A surface that mixes acidic, basic and greasy side chains sets a binder a chemical problem: it has to cover the nonpolar patches while finding partners for the charges and backbone groups beside them. The surface here belongs to regulatory protein RecX from Candidatus Competibacteraceae, possibly a single domain of it, and the binder is a helical miniprotein of 74 residues. Every structure and binding outcome below is a computer prediction, with nothing measured at the bench.

The target sequence: MNWTRTFESVAAADPAAVRAKAMELLARREHSRLELRQKLLQRGYPPAQIDPALDQLIEERLLDEGRYAELYACGRADKGYGPLRIARELRERGVPEDQVAATLATLEDDWPVKLRELHRKRFKSHVPADAASRIQQTRVLRQHGFTLDQIKHLFETV

The starting design: DDDDEEDDAELARLRRRYGSREADRARRLFERYIRSSPRRFMDFQDALGRELGDLRAYSDFRRFFLRLYIRLQR

Modelled complex:
């Protein structure tokens, strides 16, 4: 007797089990659609049952990529990461490009403060005294995902 | 029993982080929307979002009460 066929048949016939597992995962933390889909696939649920369940959870706002993206971005910005890095990280997590842009726009006024805080932590707010120091500071701040324009503005106002 | 102790501890952590006023409002909304007048969890979410302005507080309380809601459905 093929136990694998029996299990697949039962799993395919129980869409309520997919929803129940998805809700348990969402209660533990926020997810992107892509991340939650991958977890459900790993548990053996078929795509034909996963995708409609995720669509319904989005309709109910139990799964919300805007909420996920904003919380992710705020947490990363608090750790000193800039918009370029956060945008890349959100894309890797499957967040649609229009949502990435909307998320970063909510932080538009915060970037100068976040960059100044990073500069204070890494360089004690010391203005670069020469070209070598300016290059060194710029490289570190760029690695954190701040734009050259943002860094230039920081050095003009420090 | 064990779940109740874990729930109490988690709610206490949220109360310390966001304040008792926020925690009490979230609890009262959950009781109003779910326990006293069983509605969809989405209706509680909408009310909670109107009452809590801070996104982190909204998400943390929402998820705590989602876990309670899931257990009530069993």

The binder meets the target mainly through its third and fourth helices. They face two helical stretches of RecX, each running into a loop, from Met23 to Glu30 and from Glu59 to Leu62, as well as the helix bearing the target's Arg67, Glu70 and Leu71. All changes are to the binder, and each mutant is made from and compared with the current lead, initially the starting design.

What does L55K/R62A/R63D/R74W do?

It is predicted to be severely damaging, and the model cannot place the binder with confidence. In the lead, binder Leu55 rests on target Glu70 and Leu71, while Arg62 and Arg74 form salt bridges with target Glu30 and Glu24. Binder Arg63 lies along target Ala27 to Glu30 and hydrogen-bonds to the Arg28 backbone. Losing three arginines and putting an acid near Glu30 plausibly spoils the charge match, though no single change can be blamed.

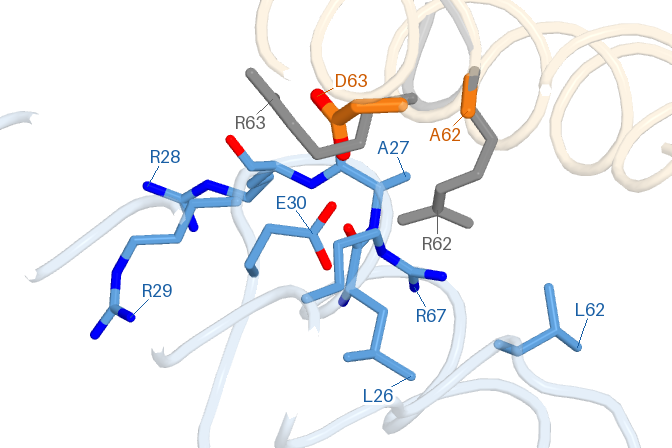
R63D and R62A laid onto the earlier design's pose, with old side chains gray, new ones orange, and target residues, including Arg28, Glu30 and Arg67, blue. In every panel, a dashed line is a polar contact in that particular model; some don't hold up in repeat predictions, and the text doesn't count them.

How does M42N fare?

It is predicted to be tolerated, and the lead stands. On helix 3, binder Met42 leans on target Glu60 and Arg61. The shorter, polar asparagine keeps only Glu60, while binder Gln45 gains a hydrogen bond to the Arg61 backbone. This position does not seem to need a greasy side chain.

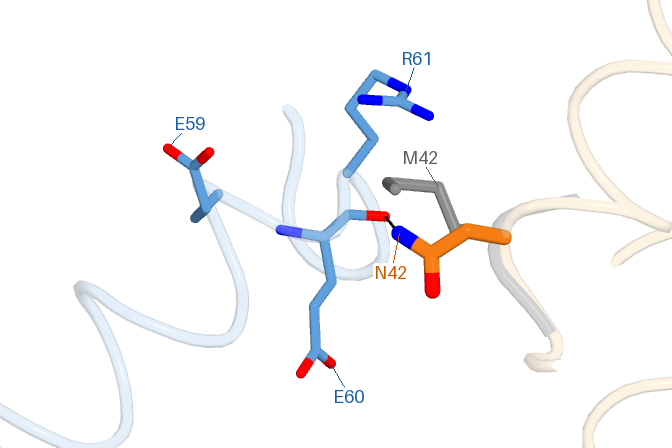
M42N beside target Glu59, Glu60 and Arg61.

And what of M42K/R62F?

By the model, binding is about as likely as before, so neither change is kept. Binder Lys42 brings a positive charge close to target Arg61. Phe62 gives up the Glu30 salt bridge, but it also removes a like charge near target Arg67 and settles against that residue and Leu62. Gains and losses may cancel.

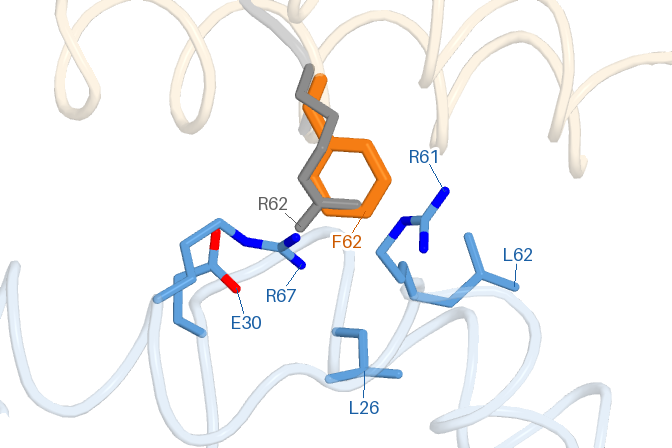
R62F among target Glu30, Leu62 and Arg67.

What happens with S59T/L66A?

This mutant is far less likely to bind, by the model, and has no dependable placement. Binder Ser59 hydrogen-bonds to target Glu30, and Leu66 covers the nonpolar patch of target Leu26, Ala27 and Leu62. Alanine probably leaves that patch underfilled, although threonine's extra methyl could also interfere.

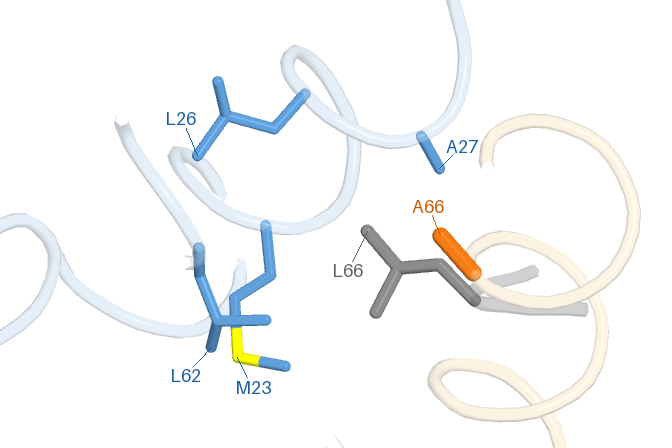
L66A facing target Leu26, Ala27 and Leu62.

What does L66I do alone?

It is predicted to be damaging. Binder Ile66 still meets target Ala27 and Leu62 but no longer reaches Leu26. Isoleucine is as large and greasy as leucine, yet branches nearer the backbone, which suggests that this patch is sensitive to shape.

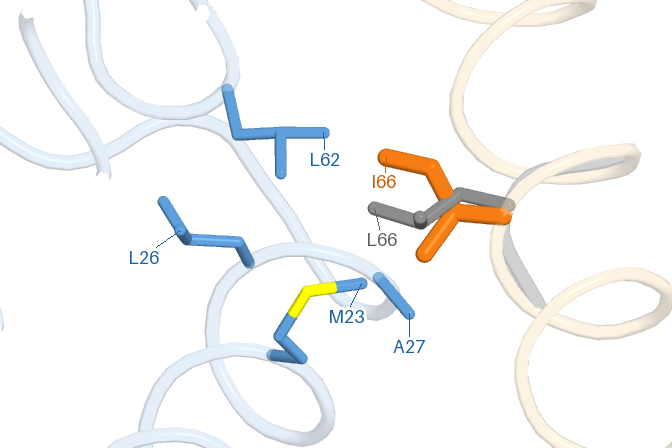
L66I with target Leu26, Ala27 and Leu62.

How does the model judge F41I/R63W?

It predicts heavy damage and finds no reliable arrangement for the complex. Binder Phe41 normally touches target Leu62, which isoleucine may struggle to reach. Tryptophan at binder position 63 swaps a flexible, charged hydrogen-bond donor for a rigid ring system that may fit poorly by the target's Arg28. Either could be responsible.

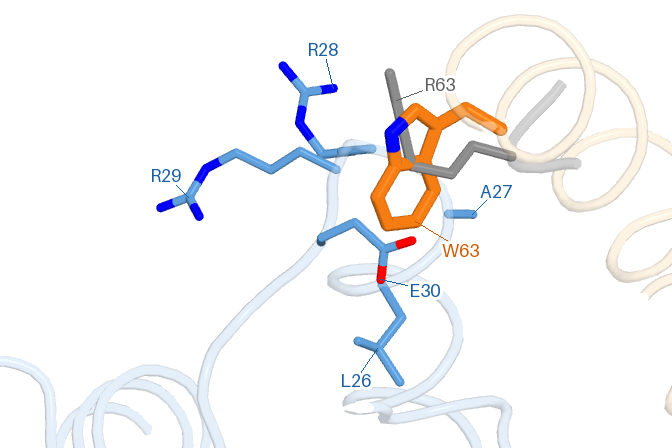
R63W next to target Ala27, Arg28, Arg29 and Glu30.

What comes of M42F/R56H/R63W/Y69M?

Binding becomes much less likely, by the model, and the binder's position is uncertain. Besides replacing Arg63, the mutant alters binder contacts with target Glu60 and Met23, and removes binder Arg56, which bonds to the target's Cys74 backbone and Asp78. R63W is shared with the previous mutant, making it a suspect without isolating it.

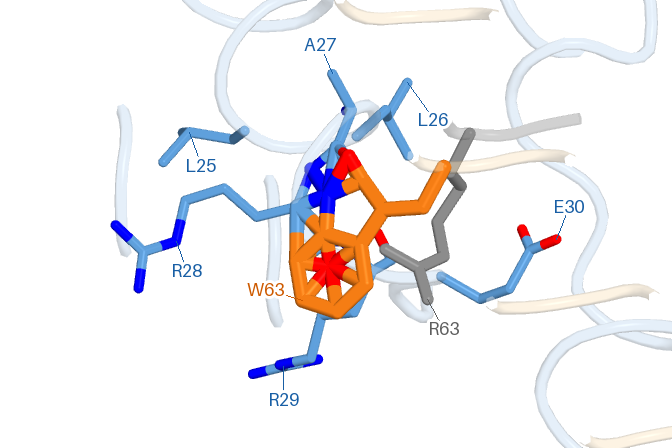
R63W against the target stretch from Leu25 to Glu30.

Where does Q45N/R74Q lead?

It is predicted to be strongly damaging. Binder Gln45 hydrogen-bonds to the backbone of target Glu60, whereas asparagine, one carbon shorter, only grazes the area. Binder Gln74 loses the salt bridge to target Glu24 and finds no lasting partner. Reach seems to matter at one site and charge at the other, but their shares cannot be separated.

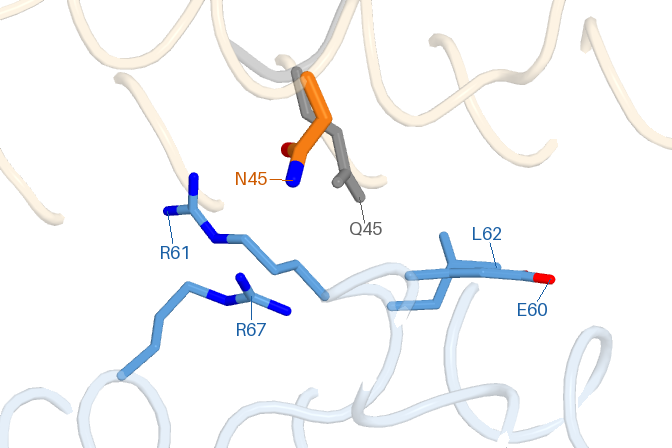
Q45N near target Glu60, Arg61, Leu62 and Arg67.

What is the effect of R62Y/R63F?

The model rates this mutant far less likely to bind and cannot dock it convincingly. Both binder arginines beside target Glu30 become aromatic. Since a ring at position 62 is tolerated in M42K/R62F, suspicion falls more on Phe63, whose side chain cannot donate a hydrogen bond to the target backbone.

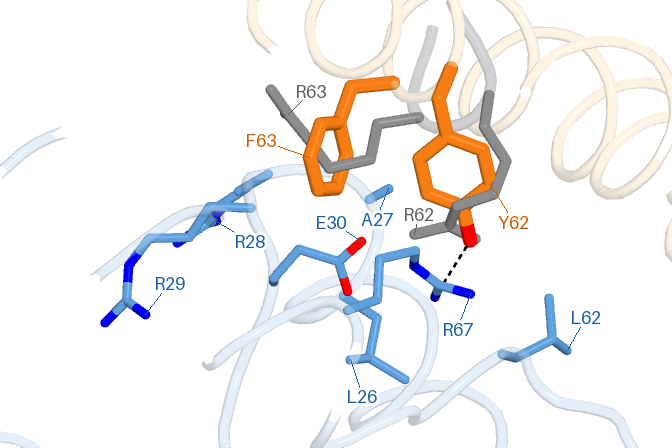
R63F and R62Y with target Arg28, Glu30, Leu62 and Arg67.

How does F41W/D46E/R56Y/L66F turn out?

It is predicted to be very damaging. Binder Trp41 and Phe66 keep their predecessors' partners, and Tyr56 hydrogen-bonds to target Asp78, but the binder shifts. Its Glu46 fails to keep the salt bridge Asp46 makes with target Arg61, and the hydrogen bonds from binder Gln45 and Ser59 vanish. The larger rings may push these polar pairs out of alignment.

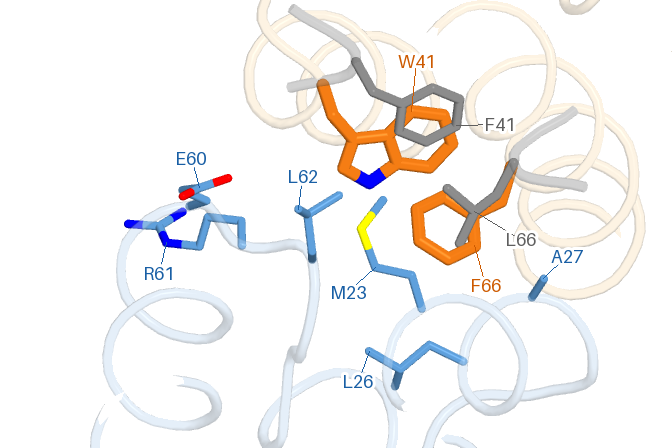
L66F and F41W around target Leu26, Ala27 and Leu62.

What about L55H/R56M/R63E/L66I?

Predicted binding drops steeply, leaving no trustworthy structure. Binder Glu63 would set a negative charge beside target Glu30, Met56 cannot form a salt bridge with target Asp78, and His55 makes the contact with target Leu71 more polar. L66I is already unfavorable alone, so several losses may add up.

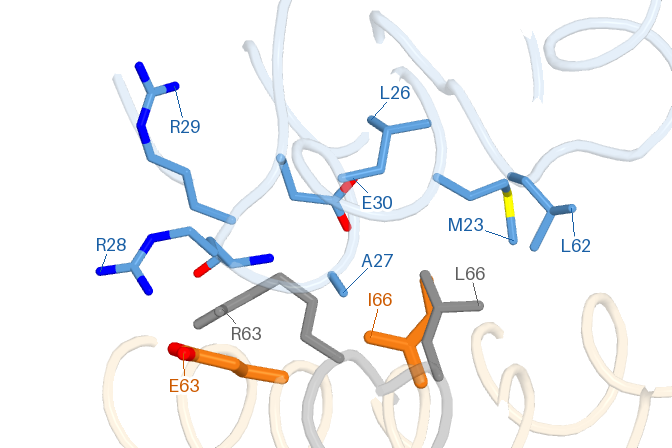
R63E and L66I with target Leu26, Ala27, Glu30 and Leu62.

What follows from E10L/R17K/R62M/Q73L?

It is predicted to be advantageous, and becomes the current lead with all four changes. Binder Met62 only brushes the target, shedding both the Glu30 salt bridge and the like charge beside target Arg67. Binder Leu73 lightly touches target Met23, while positions 10 and 17 stay off the interface.

Elsewhere, binder Gln45 adds a hydrogen bond to the target's Arg61 backbone, Leu55 reaches target Arg67, and Arg56 trades target Cys74 and Asp78 for the Leu71 backbone. Relief of repulsion may help, but the credit belongs to the set.

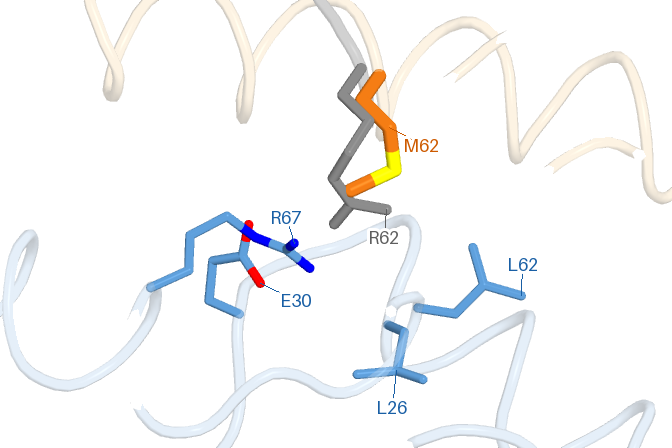
R62M among target Leu26, Glu30, Leu62 and Arg67.

How does Q45D/R56N/R63H/L73N compare?

By the model it is much less likely to bind, and no clear binding mode emerges. In the lead, binder Gln45, Arg56 and Arg63 all hydrogen-bond to the target backbone, Arg63 now at both Ala27 and Arg28. Each replacement is shorter, and aspartate cannot act as a donor, so those bonds are probably hard to keep.

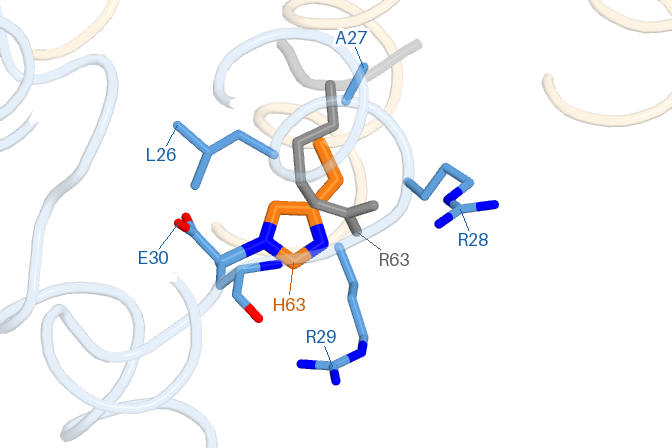
R63H beside the target stretch from Leu26 to Glu30.

What does the model make of L55I/R56L/S59A/R63Q?

It predicts severe damage. The binder's Ile55, Leu56 and Ala59 all touch target Leu71, and Gln63 still lies along target Ala27 to Arg29. However, the hydrogen bonds from binder positions 56, 59 and 63 are gone. Close contact alone apparently does not replace them.

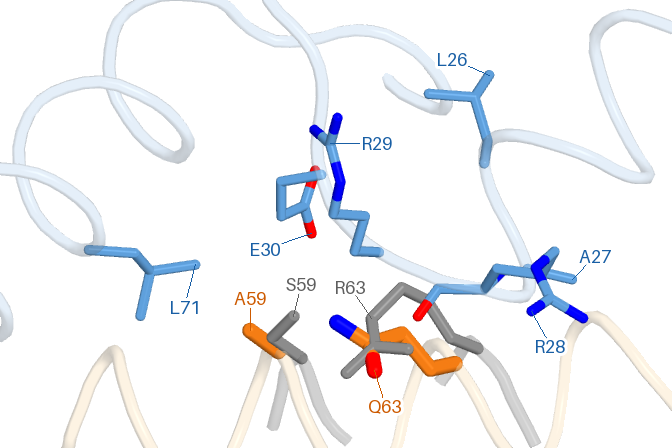
R63Q and S59A with target Ala27, Arg28, Glu30 and Leu71.

How does A26L/L55R/L66I/I70L do?

This mutant is far less likely to bind, by the model. Binder Arg55 gains a salt bridge with target Glu70 but leaves target Arg67 and Leu71. Binder Ile66 again misses target Leu26, and Arg63 loses its bond to the target's Ala27 backbone. Binder Leu70 keeps the old partners, and position 26 stays clear of the target. The new charge pair seems too little to offset the losses.

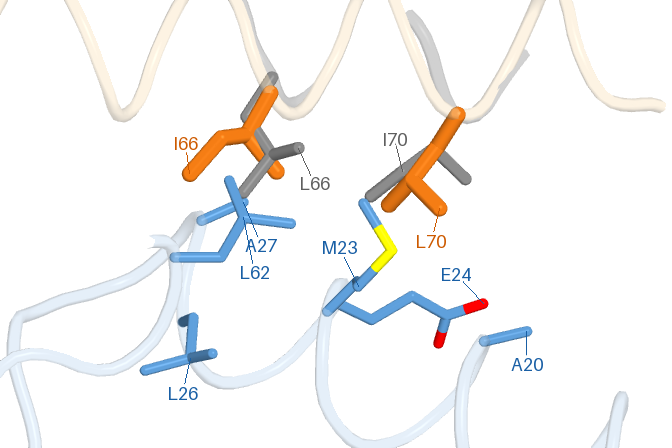
L66I and I70L facing target Met23, Glu24, Leu26, Ala27 and Leu62.

What is the result of D8A/R27E?

The pair is predicted to be advantageous, and both changes enter the current lead. These binder positions, on helices 1 and 2, have no lasting hold on the target before or after, so contacts do not explain the gain. An effect on the binder's own fold or charge distribution is possible.

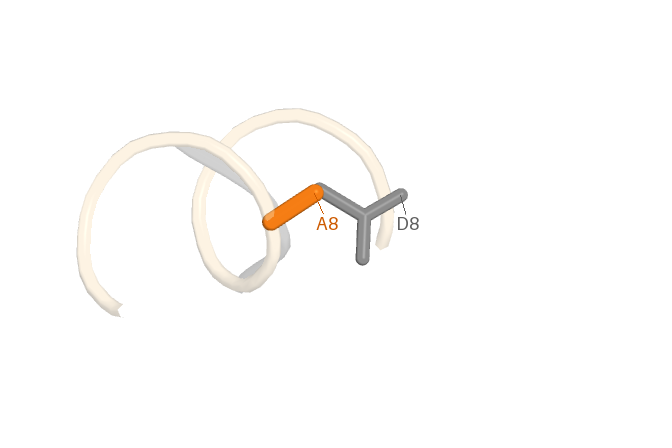
D8A, with no target residue near enough to be drawn.

Where does M42Y/L55K/R63L/R67K stand?

It is predicted to be highly damaging, with the binder's location left in doubt. Binder Leu63 lacks the donors that bond to the target backbone, and Lys55 puts a positive charge near target Arg67. The binder's own Arg67 only skims target Ala27 and its Met42 has accepted other changes, so positions 55 and 63 are the likelier causes.

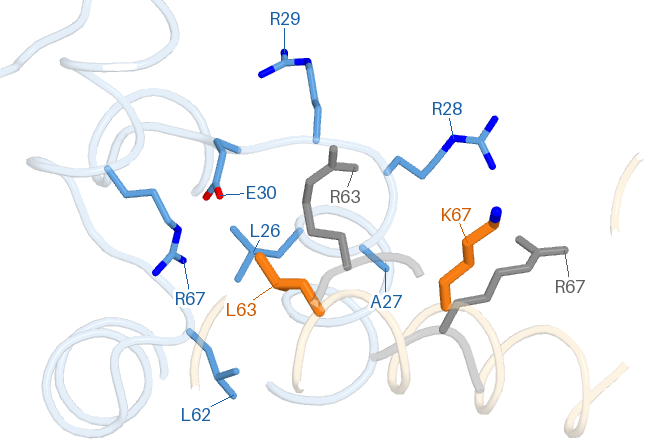
R63L and R67K on the binder, with target Ala27, Arg28, Glu30 and Leu62.

What does Q45R do?

It makes binding less likely, by the model. Binder Arg45 keeps the hydrogen bond to the target's Glu60 backbone, but loses the one to Arg61 and brings a like charge near that residue. Binder Phe41 and Leu66 both lose touch with target Leu62. A long, charged side chain seems to unsettle this corner.

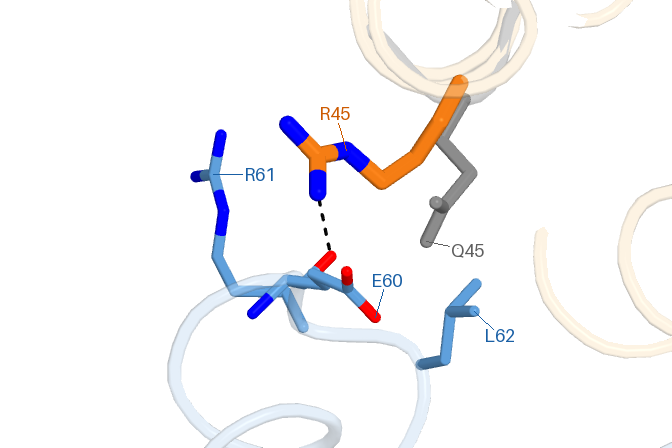
Q45R with target Glu60, Arg61 and Leu62.

How does I34V fare?

It is predicted to be advantageous and is carried into the lead. The change trims one carbon from a residue on binder helix 2 that does not engage the target. The only interface difference is that binder Met42 lets go of target Arg61, which does not account for the gain.

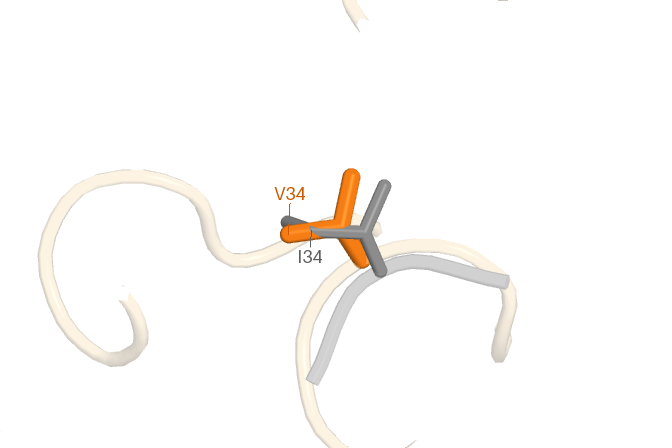
I34V, with no target residue close enough to appear.

That mutant is the best design overall. It carries D8A/E10L/R17K/R27E/I34V/R62M/Q73L, has a confidently modelled interface, and is predicted to be far more likely to bind than the starting design.

Its sequence: DDDDEEDAALLARLRRKYGSREADRAERLFERYVRSSPRRFMDFQDALGRELGDLRAYSDFMRFFLRLYIRLLR

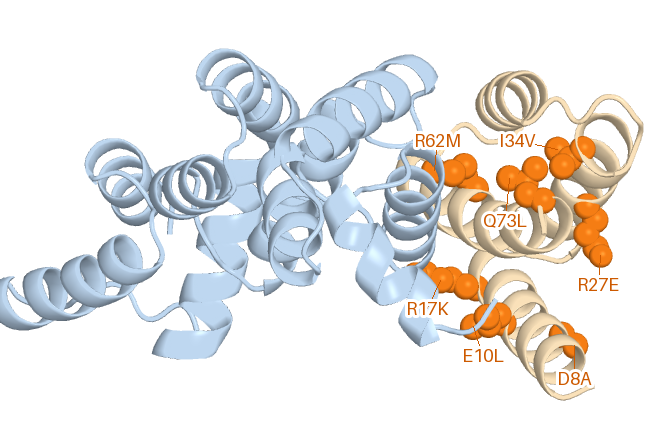
The whole final complex, with the target pale blue, the binder pale orange, and side chains that differ from the start as orange spheres.

So what does this target want from a binder?

The predictions favor a nonpolar center held in place by hydrogen bonds. The clearest evidence, from single changes, supports leucine at binder position 66, covering target Leu26, Ala27 and Leu62, and neutral glutamine at 45, reaching the target's Glu60 and Arg61 backbone. They also favor arginine at 63, bonded to the target's Ala27 and Arg28 backbone. Every mutant replacing it fares far worse in the model, although each carries other changes too.

The supporting contacts are less directly tested. Nonpolar or aromatic binder residues cover target Leu62 (Phe41), Leu71 (Leu55), Arg67 (Tyr58) and Met23 (Tyr69 and Ile70), and binder Arg56 also rests on Leu71. Binder Ser59 hydrogen-bonds to target Glu30, while Asp46 and Arg74 form salt bridges with target Arg61 and Glu24.

Binder positions 42 and 62 appear more forgiving, and the best design has uncharged methionine at both. The predictions argue against isoleucine at 66, arginine at 45, and combinations that add bulk around target Leu62 or strip out the backbone hydrogen bonds. They favor preserving that core while exploring its edges and the helices behind it, where changes bring predicted gains that contacts alone do not explain.